Scientist: What stands out at this site on the target, a C2 domain-containing protein, is one phenylalanine that many binder residues touch, with acidic and basic side chains around it. I have a 94-residue minibinder posed against it.
Target sequence: MTSITTTRPADATFVVYDEPRWETQATVWTGIPGAKVPLNLGGDTAVYRAIFVATFSAEALAEGTNGLGCATVFFGNTAAEPVSDNHRYVTTRSNPEWSSHTFVRTIKFDTAFDLRDVTAEVRVKVVGADTKLGIQNWVLKVERFNY
Starting binder: QNKDYKNVIISLDEFLSILKKMGLSEENIKEFEKAFKKYAKDKGGRLDSKDLDDMFYDEFQANKGRKYEINGKEYTGAQVLLLFIDYFLEYLSQ

A model of the two together, with the target as the first chain:
């Protein structure tokens, strides 16, 4: 499914945020510390099918010659959609500057098998040998829509 | 316990053994047996994980608000499916 239509608000909303600068030079997807929401929905609040919409906003600084930072949201080990390396924090300037970036990702779980022990996590990586990515003043919001 | 459930197909006998191990009432087991047979009719008598999820989902949508009995305690349909998944994954780890 490529769309959702509803006349009601999300069935749940999760918000986490933090302020301190955190940095990485990792060239593989690495979680931003604390930028995660456990979605283990068993027990009395059990949910077996859902669409999630994740919104992430952050201040970012990519340093280095042709430095690039990439960010997305993973639900478990699956990147949420749209999947693209073009969601980037880029600087080609001699004096790199902090900039504010926001993106939205979505994922549909149409079986309880895939949903039952899932954590939404913002992950980042750098591209380029001397690239350092700084992240600060970030917010992760995850909205769940049961169906 | 780390087995890939996505490619696993189970028979009626395997399905029933899992339900019995869960502790579902005999009445609920008979109901799910009927549902399994309906879904497996065009699939050679065996269902994969997606088929099982669809079967449970359809049963729960047809019987909204119904509670199920596991070891004398009441559960919603969603709770039954999540518990079934735990037992199914344990069965695969044998």
């Amino acid at each position: 499914m490529t769309s959702i239509t509803t006349t009601r608000p999300a069935d749940a909303t999760f918000v986490v945020y933090d302020e301190p600068r955190w940095e990485t030079q990792a060239t593989v997807w690495t979680g931003i510390p604390g930028a995660k929401v456990p979605l283990n929905l068993g027990g009395d609040t059990a949910v077996y099918r859902a669409i999630f919409v994740a919104t992430f906003s952050a201040e970012a600084l990519a340093e280095g010659t042709n430095g690039l930072g990439c960010a997305t949201v993973f639900f478990g080990n699956t990147a949420a959609e749209p999947v693209s390396d073009n969601h980037r924090y880029v600087t080609t300037r001699s004096n790199p500057e902090w900039s504010s970036h926001t993106f939205v990702r979505t994922i549909k779980f149409d079986t309880a098998f895939d949903l039952r022990d899932v954590t939404a996590e913002v992950r980042v990586k750098v591209v380029g040998a001397d690239t350092k990515l700084g992240i600060q003043n970030w917010v992760l919001k995850v909205e769940r829509f049961n169906y | 316990q780390n087995k890939d459930y996505k490619n696993v197909i189970i028979s009626l006998d395997e399905f029933l053994s899992i339900l019995k191990k869960m502790g579902l009432s005999e009445e609920n087991i008979k109901e799910f047996e009927k549902a399994f047979k309906k879904y497996a009719k065009d699939k050679g008598g065996r269902l994969d994980s997606k088929d099982l999820d669809d079967m449970f989902y359809d049963e729960f949508q047809a019987n909204k608000g119904r509670k199920y009995e596991i070891n004398g305690k009441e559960y919603t349909g969603a709770q039954v499916l999540l518990l079934f998944i735990d037992y199914f994954l344990e069965y695969l780890s044998q």
Scientist: What holds the two together at the outset?

Colleague: That phenylalanine is the target's Phe113. The binder's Tyr5, Ser49, Asp53, Ile85 and Phe88 all touch it. Around it, the binder's Lys6 pairs with the target's Asp114, its Asp53 and Asp54 with Arg49, and its Asp86 with Arg116. Keep in mind that all of this, poses and binding effects alike, comes from a structure prediction model; none of it has been measured in a laboratory.

Scientist: Trial 1 joins Lys50Glu, on the binder's helix 3, with Ala78Ile, on helix 4. What verdict would you give the pair for binding the target?

Colleague: Unfavourable; predicted binding goes down, and by a large margin. The start remains the current lead. In it, Lys50's side chain hydrogen-bonds to the backbone of the target's Asp110 and rests on Thr111, while Ala78 sits against Ala46 and Tyr48. With both mutations, the model no longer places the binder with confidence, so there are no new contacts to read. The added bulk at 78 and the reversed charge at 50 are both suspects, and this trial can't separate them.

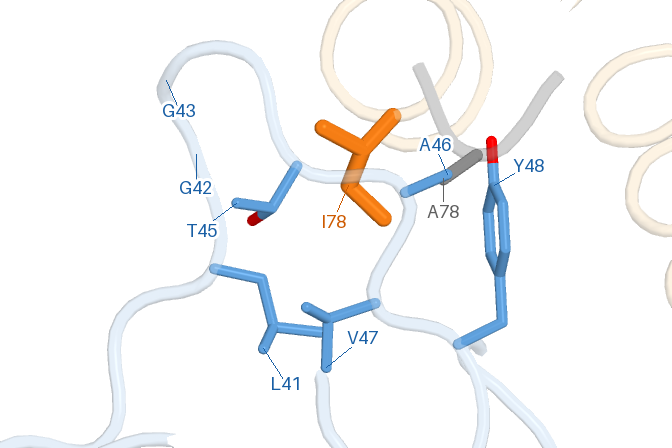
Close-up of Ala78Ile, with the old side chain in gray, the new one in orange and the target's Leu41, Gly42, Gly43, Thr45, Ala46, Val47 and Tyr48 in blue. Dashes in these pictures mark polar contacts in a single prediction; a bond that most other predictions lack is treated as absent in the text.

Scientist: Trial 2 takes Lys50Glu alone. Would ordering it give me a better binder than I have now?

Colleague: No, a worse binder, by prediction. The start stays in the lead. So the charge reversal is enough to cause a drop by itself, though a smaller one than the pair gave. Lysine does sit near the target's Arg49, a like charge, yet glutamate does not come out ahead. A likely reason is that a negative side chain suits the neighbourhood of the acidic Asp110 poorly. Again the pose is too uncertain to show what Glu50 touches.

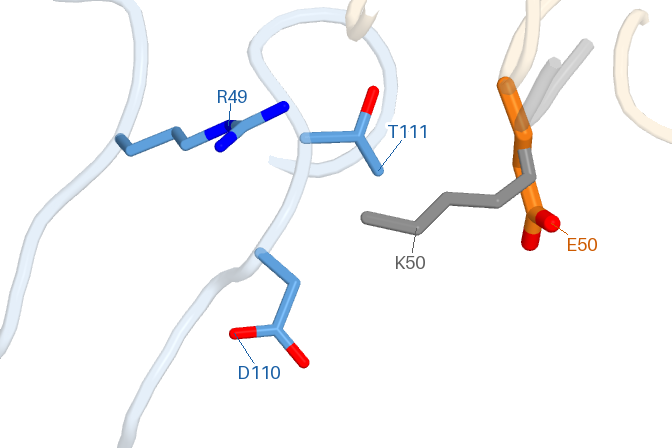
Close-up of Lys50Glu beside the target's Arg49, Asp110 and Thr111.

Scientist: Trial 3 combines Ser49Tyr, on helix 3, with Leu92Ala, near the end of helix 4. I'd be much obliged if you could tell me whether they improve the affinity of this binder for the target.

Colleague: Yes, predicted affinity improves, and the double mutant becomes the current lead. Ser49 already touches the target's Phe113, and Tyr49 still does. Residue 92 has no steady contact with the target before or after. Elsewhere, the binder's Leu81 gains contact with Tyr48. Tyrosine may simply offer Phe113 a larger, aromatic surface, but the two mutations arrive together, so neither earns the credit alone.

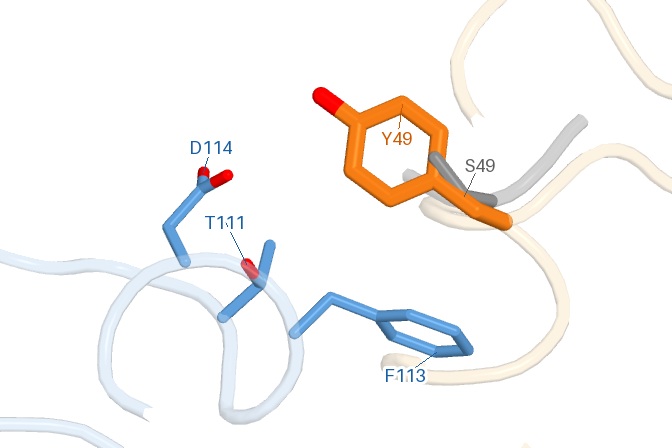
Close-up of Ser49Tyr beside the target's Thr111, Phe113 and Asp114.

Scientist: Trial 4 is Tyr5Leu, in the binder's N-terminal loop. What verdict would you give it for binding the target?

Colleague: Unfavourable; binding is predicted to go down, and the lead is unchanged. Tyr5 lies against the target's Phe113 and hydrogen-bonds to Asp114. Leu5 keeps no steady contact with either. Leucine is greasy enough for a phenylalanine, but it has no hydroxyl for the aspartate, which probably accounts for part of the loss.

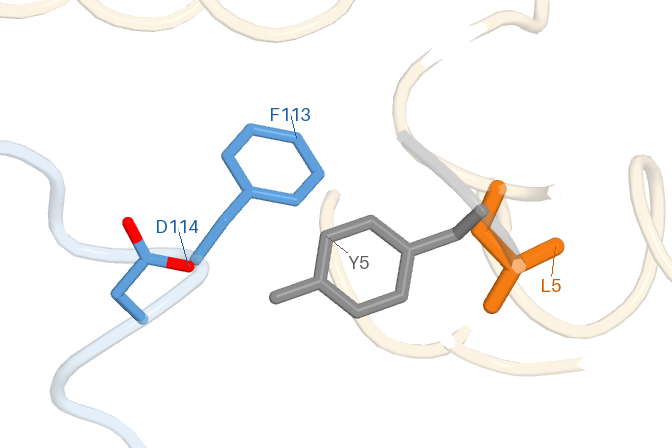
Close-up of Tyr5Leu beside the target's Phe113 and Asp114.

Scientist: Trial 5 is Asp53Asn, in the middle of helix 3. Would ordering it give me a better binder than I have now?

Colleague: Yes, a better binder, as modelled, and it takes over as the current lead. Asp53 forms a salt bridge with the target's Arg49, touches Thr111 and Phe113, and hydrogen-bonds to the backbone of Ala112. Asn53 gives up the salt bridge but keeps the rest, and adds contact with Tyr48 and a hydrogen bond to its backbone. My inference is that a neutral, polar amide suits this stretch of backbone better than a charge does. There are costs nearby: the binder's Tyr57 loses its hydrogen bond to the target's Tyr147.

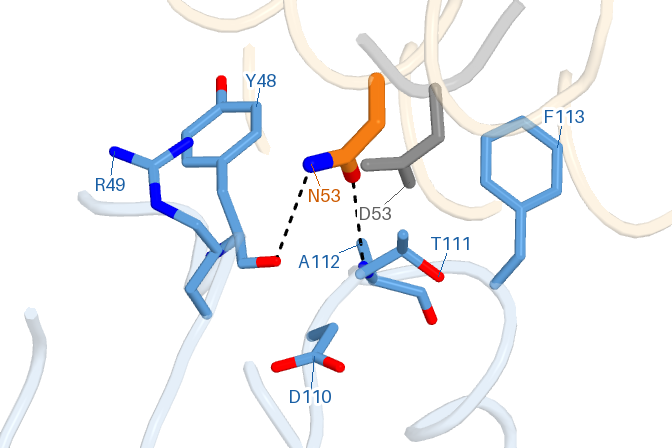
Close-up of Asp53Asn beside the target's Tyr48, Arg49, Asp110, Thr111, Ala112 and Phe113.

Scientist: Trial 6 pairs Tyr5Val with Asn53Arg. I'd be much obliged if you could tell me whether they improve the affinity of this binder for the target.

Colleague: No, predicted affinity drops, and heavily. The lead stays put. Valine at 5 has neither the ring nor the hydroxyl that Tyr5 brings to the target's Phe113 and Asp114. Arginine at 53 puts a long, positive side chain where a compact amide sits, close to the target's own Arg49. Either could plausibly hurt; with no trustworthy pose, the shares can't be divided.

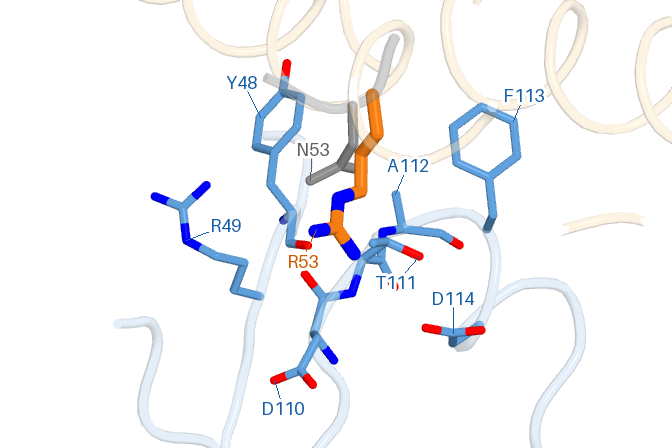
Close-up of Asn53Arg, laid onto the earlier design's pose, with the target's Tyr48, Arg49, Asp110, Thr111, Ala112, Phe113 and Asp114.

Scientist: Trial 7 is Phe60Ile, further along helix 3. What verdict would you give it for binding the target?

Colleague: Unfavourable; the model has binding going down, so the lead holds. The contacts don't really explain it. Phe60 only grazes the target's Tyr48, and Ile60 actually touches it more firmly. The one recorded loss is elsewhere, where the binder's Leu82 lets go of Arg116. I would leave the cause open.

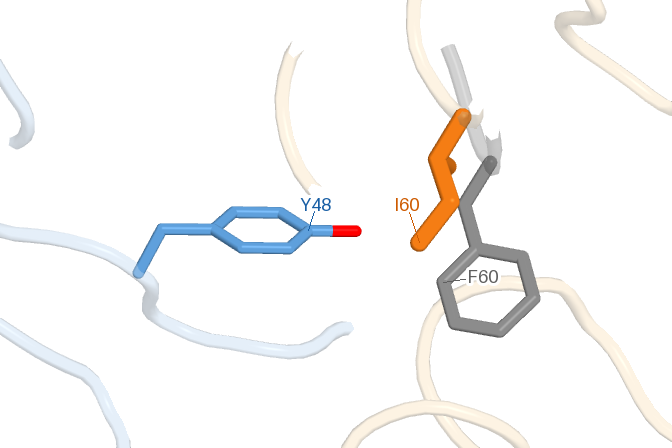
Close-up of Phe60Ile beside the target's Tyr48.

Scientist: Trial 8 brings Asn53Leu together with Leu82Gln, on helix 4. Would ordering them give me a better binder than I have now?

Colleague: No, a much worse binder, by prediction, and the current lead survives. Asn53 hydrogen-bonds to the backbone of the target's Tyr48 and Ala112, and Leu82 rests on Arg116. Leucine has a similar size to asparagine but can't make those hydrogen bonds, which is one likely source of the loss. Glutamine at 82 may contribute too, and the pose is too unsure to say how much.

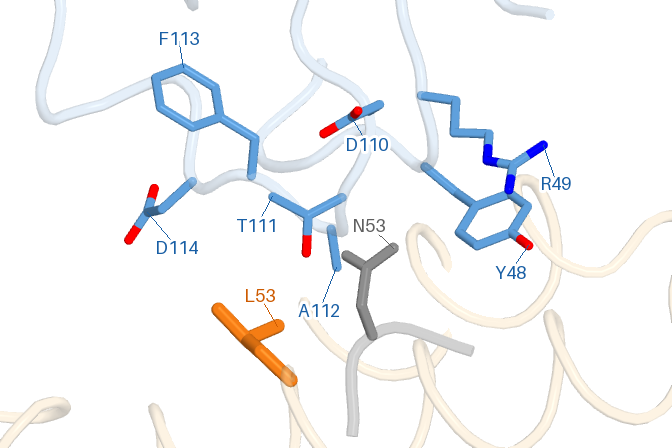
Close-up of Asn53Leu with the target's Tyr48, Arg49, Asp110, Thr111, Ala112, Phe113 and Asp114.

Scientist: Trial 9 puts Asn53Arg with a different partner, Ala78Tyr. I'd be much obliged if you could tell me whether they improve the affinity of this binder for the target.

Colleague: No, affinity is expected to drop sharply, and the lead is unchanged. In the lead, Ala78 nestles against the target's Asp44, Thr45 and Ala46, so a tyrosine there is a big increase in size. Arginine at 53 brings the same bulk and positive charge near Arg49 as before. It has now appeared in two pairs that fall far, which is suggestive, but it has never been tried alone.

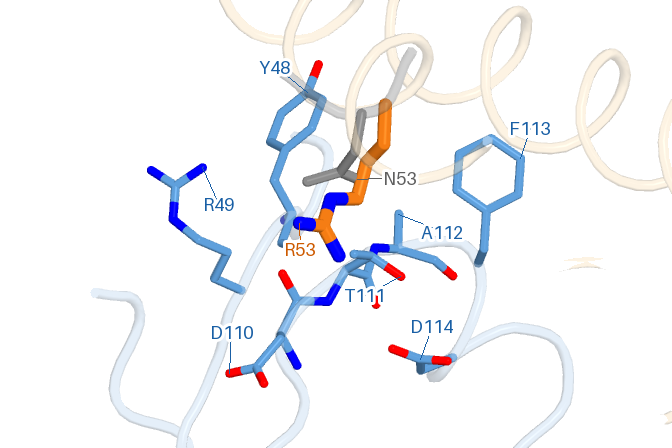
Close-up of Asn53Arg, laid onto the earlier design's pose, with the target's Tyr48, Arg49, Asp110, Thr111, Ala112, Phe113 and Asp114.

Scientist: Trial 10 is Lys6Leu, next to Tyr5 in the loop. What verdict would you give it for binding the target?

Colleague: Unfavourable; predicted binding goes down, and the lead stays as it is. Lys6 forms a salt bridge with the target's Asp114, while Leu6 finds no steady partner. Losing that charge pair is the simplest explanation. The binder's Lys50 regains contact with Thr111, but that evidently doesn't make up for it.

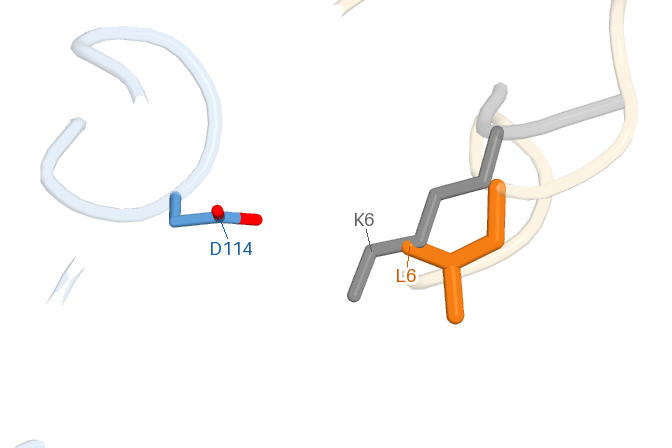
Close-up of Lys6Leu beside the target's Asp114.

Scientist: Trial 11 couples Tyr57Phe, on helix 3, with Ile85Ala, on helix 4. Would ordering them give me a better binder than I have now?

Colleague: No, a far worse binder, according to the model. The lead doesn't move. Ile85 spans the target's Ala112, Phe113 and Arg116; Ala85 reaches only Phe113. Phe57 keeps its contact with Tyr48 and adds one with Arg49. The contacts therefore point to the shortened side chain at 85, though the pair leaves that unproven.

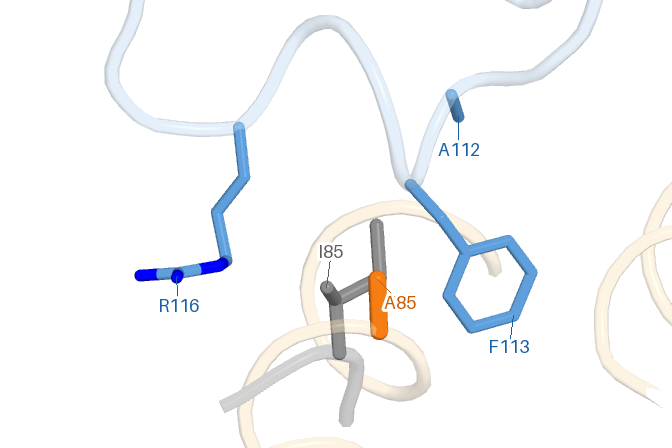
Close-up of Ile85Ala beside the target's Ala112, Phe113 and Arg116.

Scientist: Trial 12 is Leu81Met, on helix 4. I'd be much obliged if you could tell me whether it improves the affinity of this binder for the target.

Colleague: No, predicted affinity is steady, and the existing lead is kept. Leu81 touches the target's Tyr48 and Ala112. Met81 holds on to Tyr48, trades Ala112 for Ala46 and Phe113, and leaves small shifts around it. Both side chains are hydrophobic and of similar size, which probably explains why so little changes.

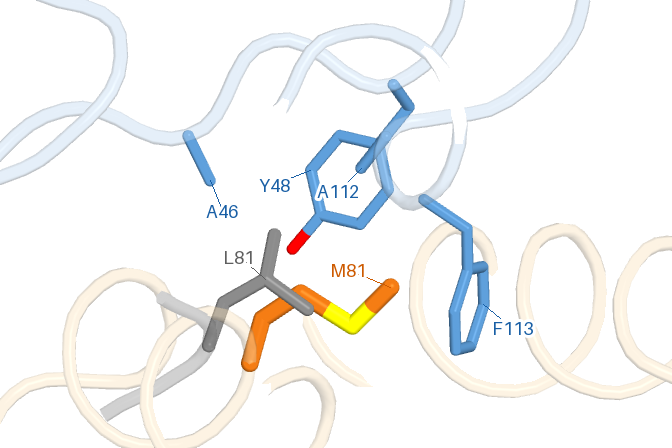
Close-up of Leu81Met beside the target's Ala46, Tyr48, Ala112 and Phe113.

Scientist: Trial 13 is Leu89Lys, further down helix 4. What verdict would you give it for binding the target?

Colleague: Favourable; binding is predicted to go up, and this becomes the current lead. Leu89 has no steady contact with the target. Lys89's side chain hydrogen-bonds to the backbone of Phe113. A long polar side chain seems to put an idle position to work, at no cost in contacts elsewhere.

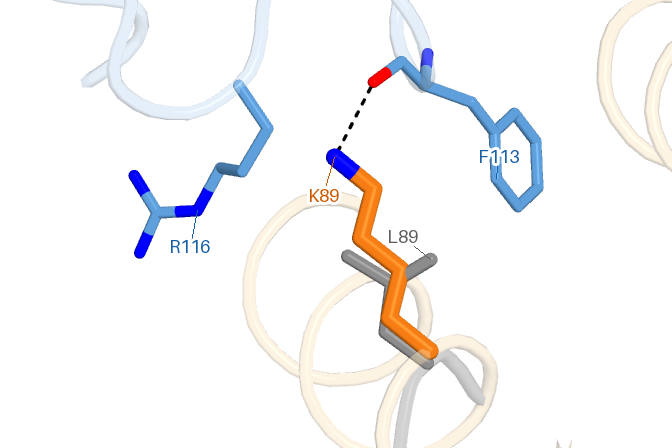
Close-up of Leu89Lys beside the target's Phe113 and Arg116.

Scientist: Trial 14 pairs Tyr49Ser, which restores the starting residue, with Tyr57Glu. Would ordering them give me a better binder than I have now?

Colleague: Yes, a better binder, by prediction, and the pair goes forward as the current lead. Ser49 keeps contact with the target's Phe113 but loses Thr111. Glu57 still touches Tyr48 and adds a salt bridge with Arg49, and the binder's Tyr5 gains a hydrogen bond to the backbone of Asp114. The new charge pair is the most obvious gain, but the two mutations aren't separated.

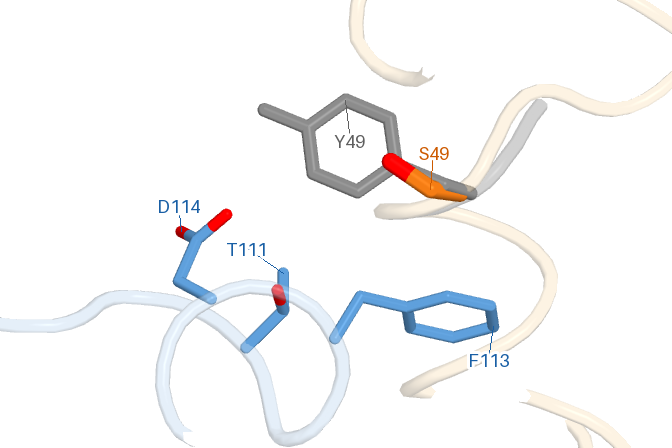
Close-up of Tyr49Ser beside the target's Thr111, Phe113 and Asp114.

Scientist: Trial 15 joins Thr76Asp, in the loop before helix 4, with Ile85Pro. I'd be much obliged if you could tell me whether they improve the affinity of this binder for the target.

Colleague: No, affinity drops a long way in the prediction, and the lead remains. Ile85 sits mid-helix against the target's Ala112, Phe113 and Arg116, and proline tends to disrupt a helix. Thr76 only brushes Gly43 and Asp44, where an added aspartate would face a like charge. I suspect the proline more, but the pose is unreliable and the pair undivided.

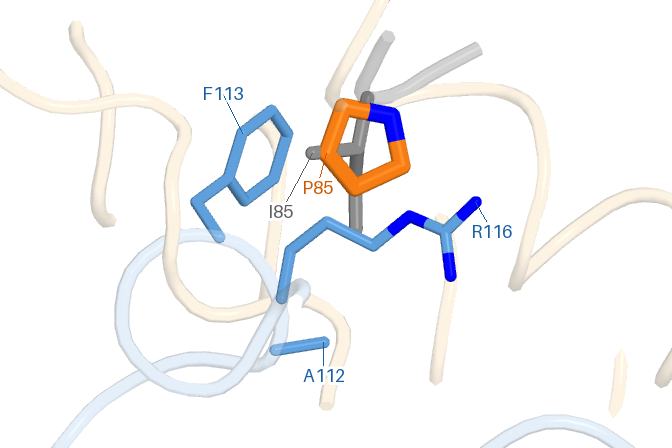
Close-up of Ile85Pro, laid onto the earlier design's pose, with the target's Ala112, Phe113 and Arg116.

Scientist: Trial 16 sets Leu52Lys, on helix 3, beside Asp86Pro, on helix 4. What verdict would you give them for binding the target?

Colleague: Unfavourable; binding goes down steeply in the model, and the lead is untouched. Leu52 lies against the target's Phe113. Asp86 forms a salt bridge with Arg116, despite having the like-charged Asp117 close by. Proline removes that charge and is a poor fit within a helix, while lysine puts a charge where a greasy side chain meets Phe113. Either could do harm, and no dependable pose tells them apart.

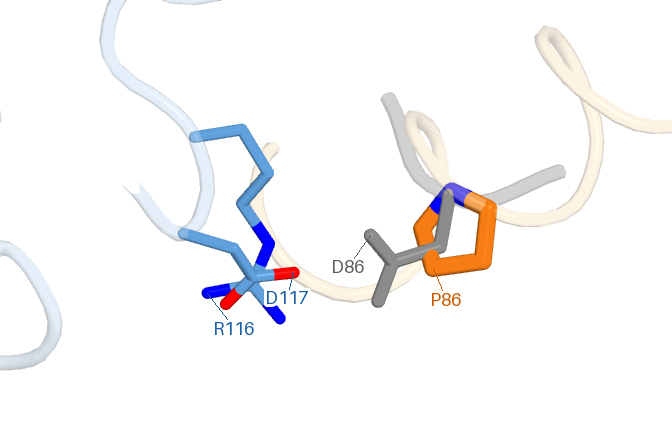
Close-up of Asp86Pro, laid onto the earlier design's pose, with the target's Arg116 and Asp117.

Scientist: Trial 17 combines Ser49Phe with Glu57Phe. Would ordering them give me a better binder than I have now?

Colleague: No, a far worse binder, as predicted, so the lead stands. Glu57 has its salt bridge with the target's Arg49 and its contact with Tyr48; phenylalanine can't supply the charge. Ser49 is small and touches Phe113, and a phenylalanine there is much bulkier. Losing the charge pair is a reasonable suspect, but the model settles on no clear pose, and the blame can't be assigned.

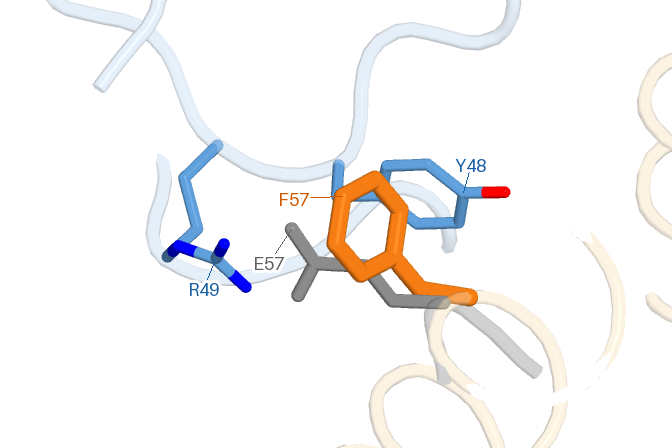
Close-up of Glu57Phe, laid onto the earlier design's pose, with the target's Tyr48 and Arg49.

Scientist: That closes the trials. Which design comes out on top, and how does it differ from the start?

Colleague: The lead from trial 14 is the overall best, predicted to be far better than the start and with a confident modelled interface. It carries Asp53Asn, Tyr57Glu, Leu89Lys and Leu92Ala; position 49 is back to serine.
Final binder: QNKDYKNVIISLDEFLSILKKMGLSEENIKEFEKAFKKYAKDKGGRLDSKDLNDMFEDEFQANKGRKYEINGKEYTGAQVLLLFIDYFKEYASQ

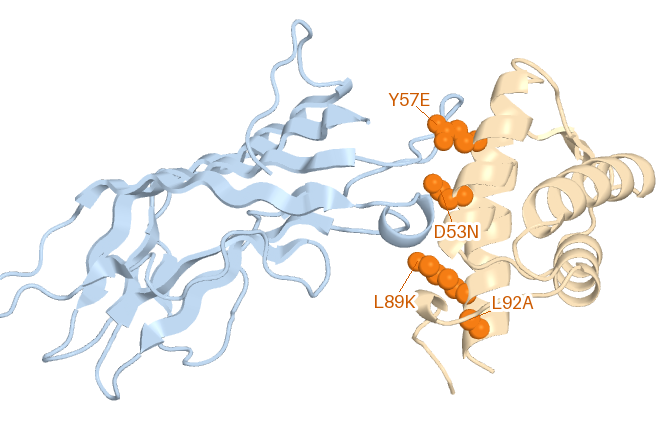
The whole final complex, with the target in pale blue, the binder in pale orange and the side chains that differ from the start as orange spheres.

Scientist: So what does this target want from a binder?

Colleague: The predictions favor building around the target's Phe113 and matching the charges beside it. In the loop, they favor Tyr5 for Phe113 and Asp114, and a positive Lys6 for Asp114; leucine alone costs binding at either position. On helix 3, Lys50 should stay positive, since glutamate alone hurts. Position 53 wants a compact, neutral, polar side chain: asparagine alone beats aspartate, and the pairs containing arginine or leucine there all fall far.

Scientist: And the positions where the evidence is less clean?

Colleague: Glu57 gives Arg49 a charge partner, but it came in alongside Tyr49Ser, so its own share is unknown. Position 49 stays open: tyrosine entered in one improving pair and left in another. Phe60 is better kept, for reasons the contacts don't show.

Scientist: What about helix 4?

Colleague: Lys89 is a clear predicted gain, reaching the backbone of Phe113. Position 81 accepts leucine or methionine equally. Ile85 looks worth keeping as a broad hydrophobic contact, and Asp86 as the partner for Arg116, though both were changed only in pairs. The same doubt applies to keeping residue 78 small, and to keeping leucine at 52 and 82. What the predictions advise avoiding is reversed or lost charge beside the target's charged residues, and, more tentatively, extra bulk at 78 and proline within helix 4.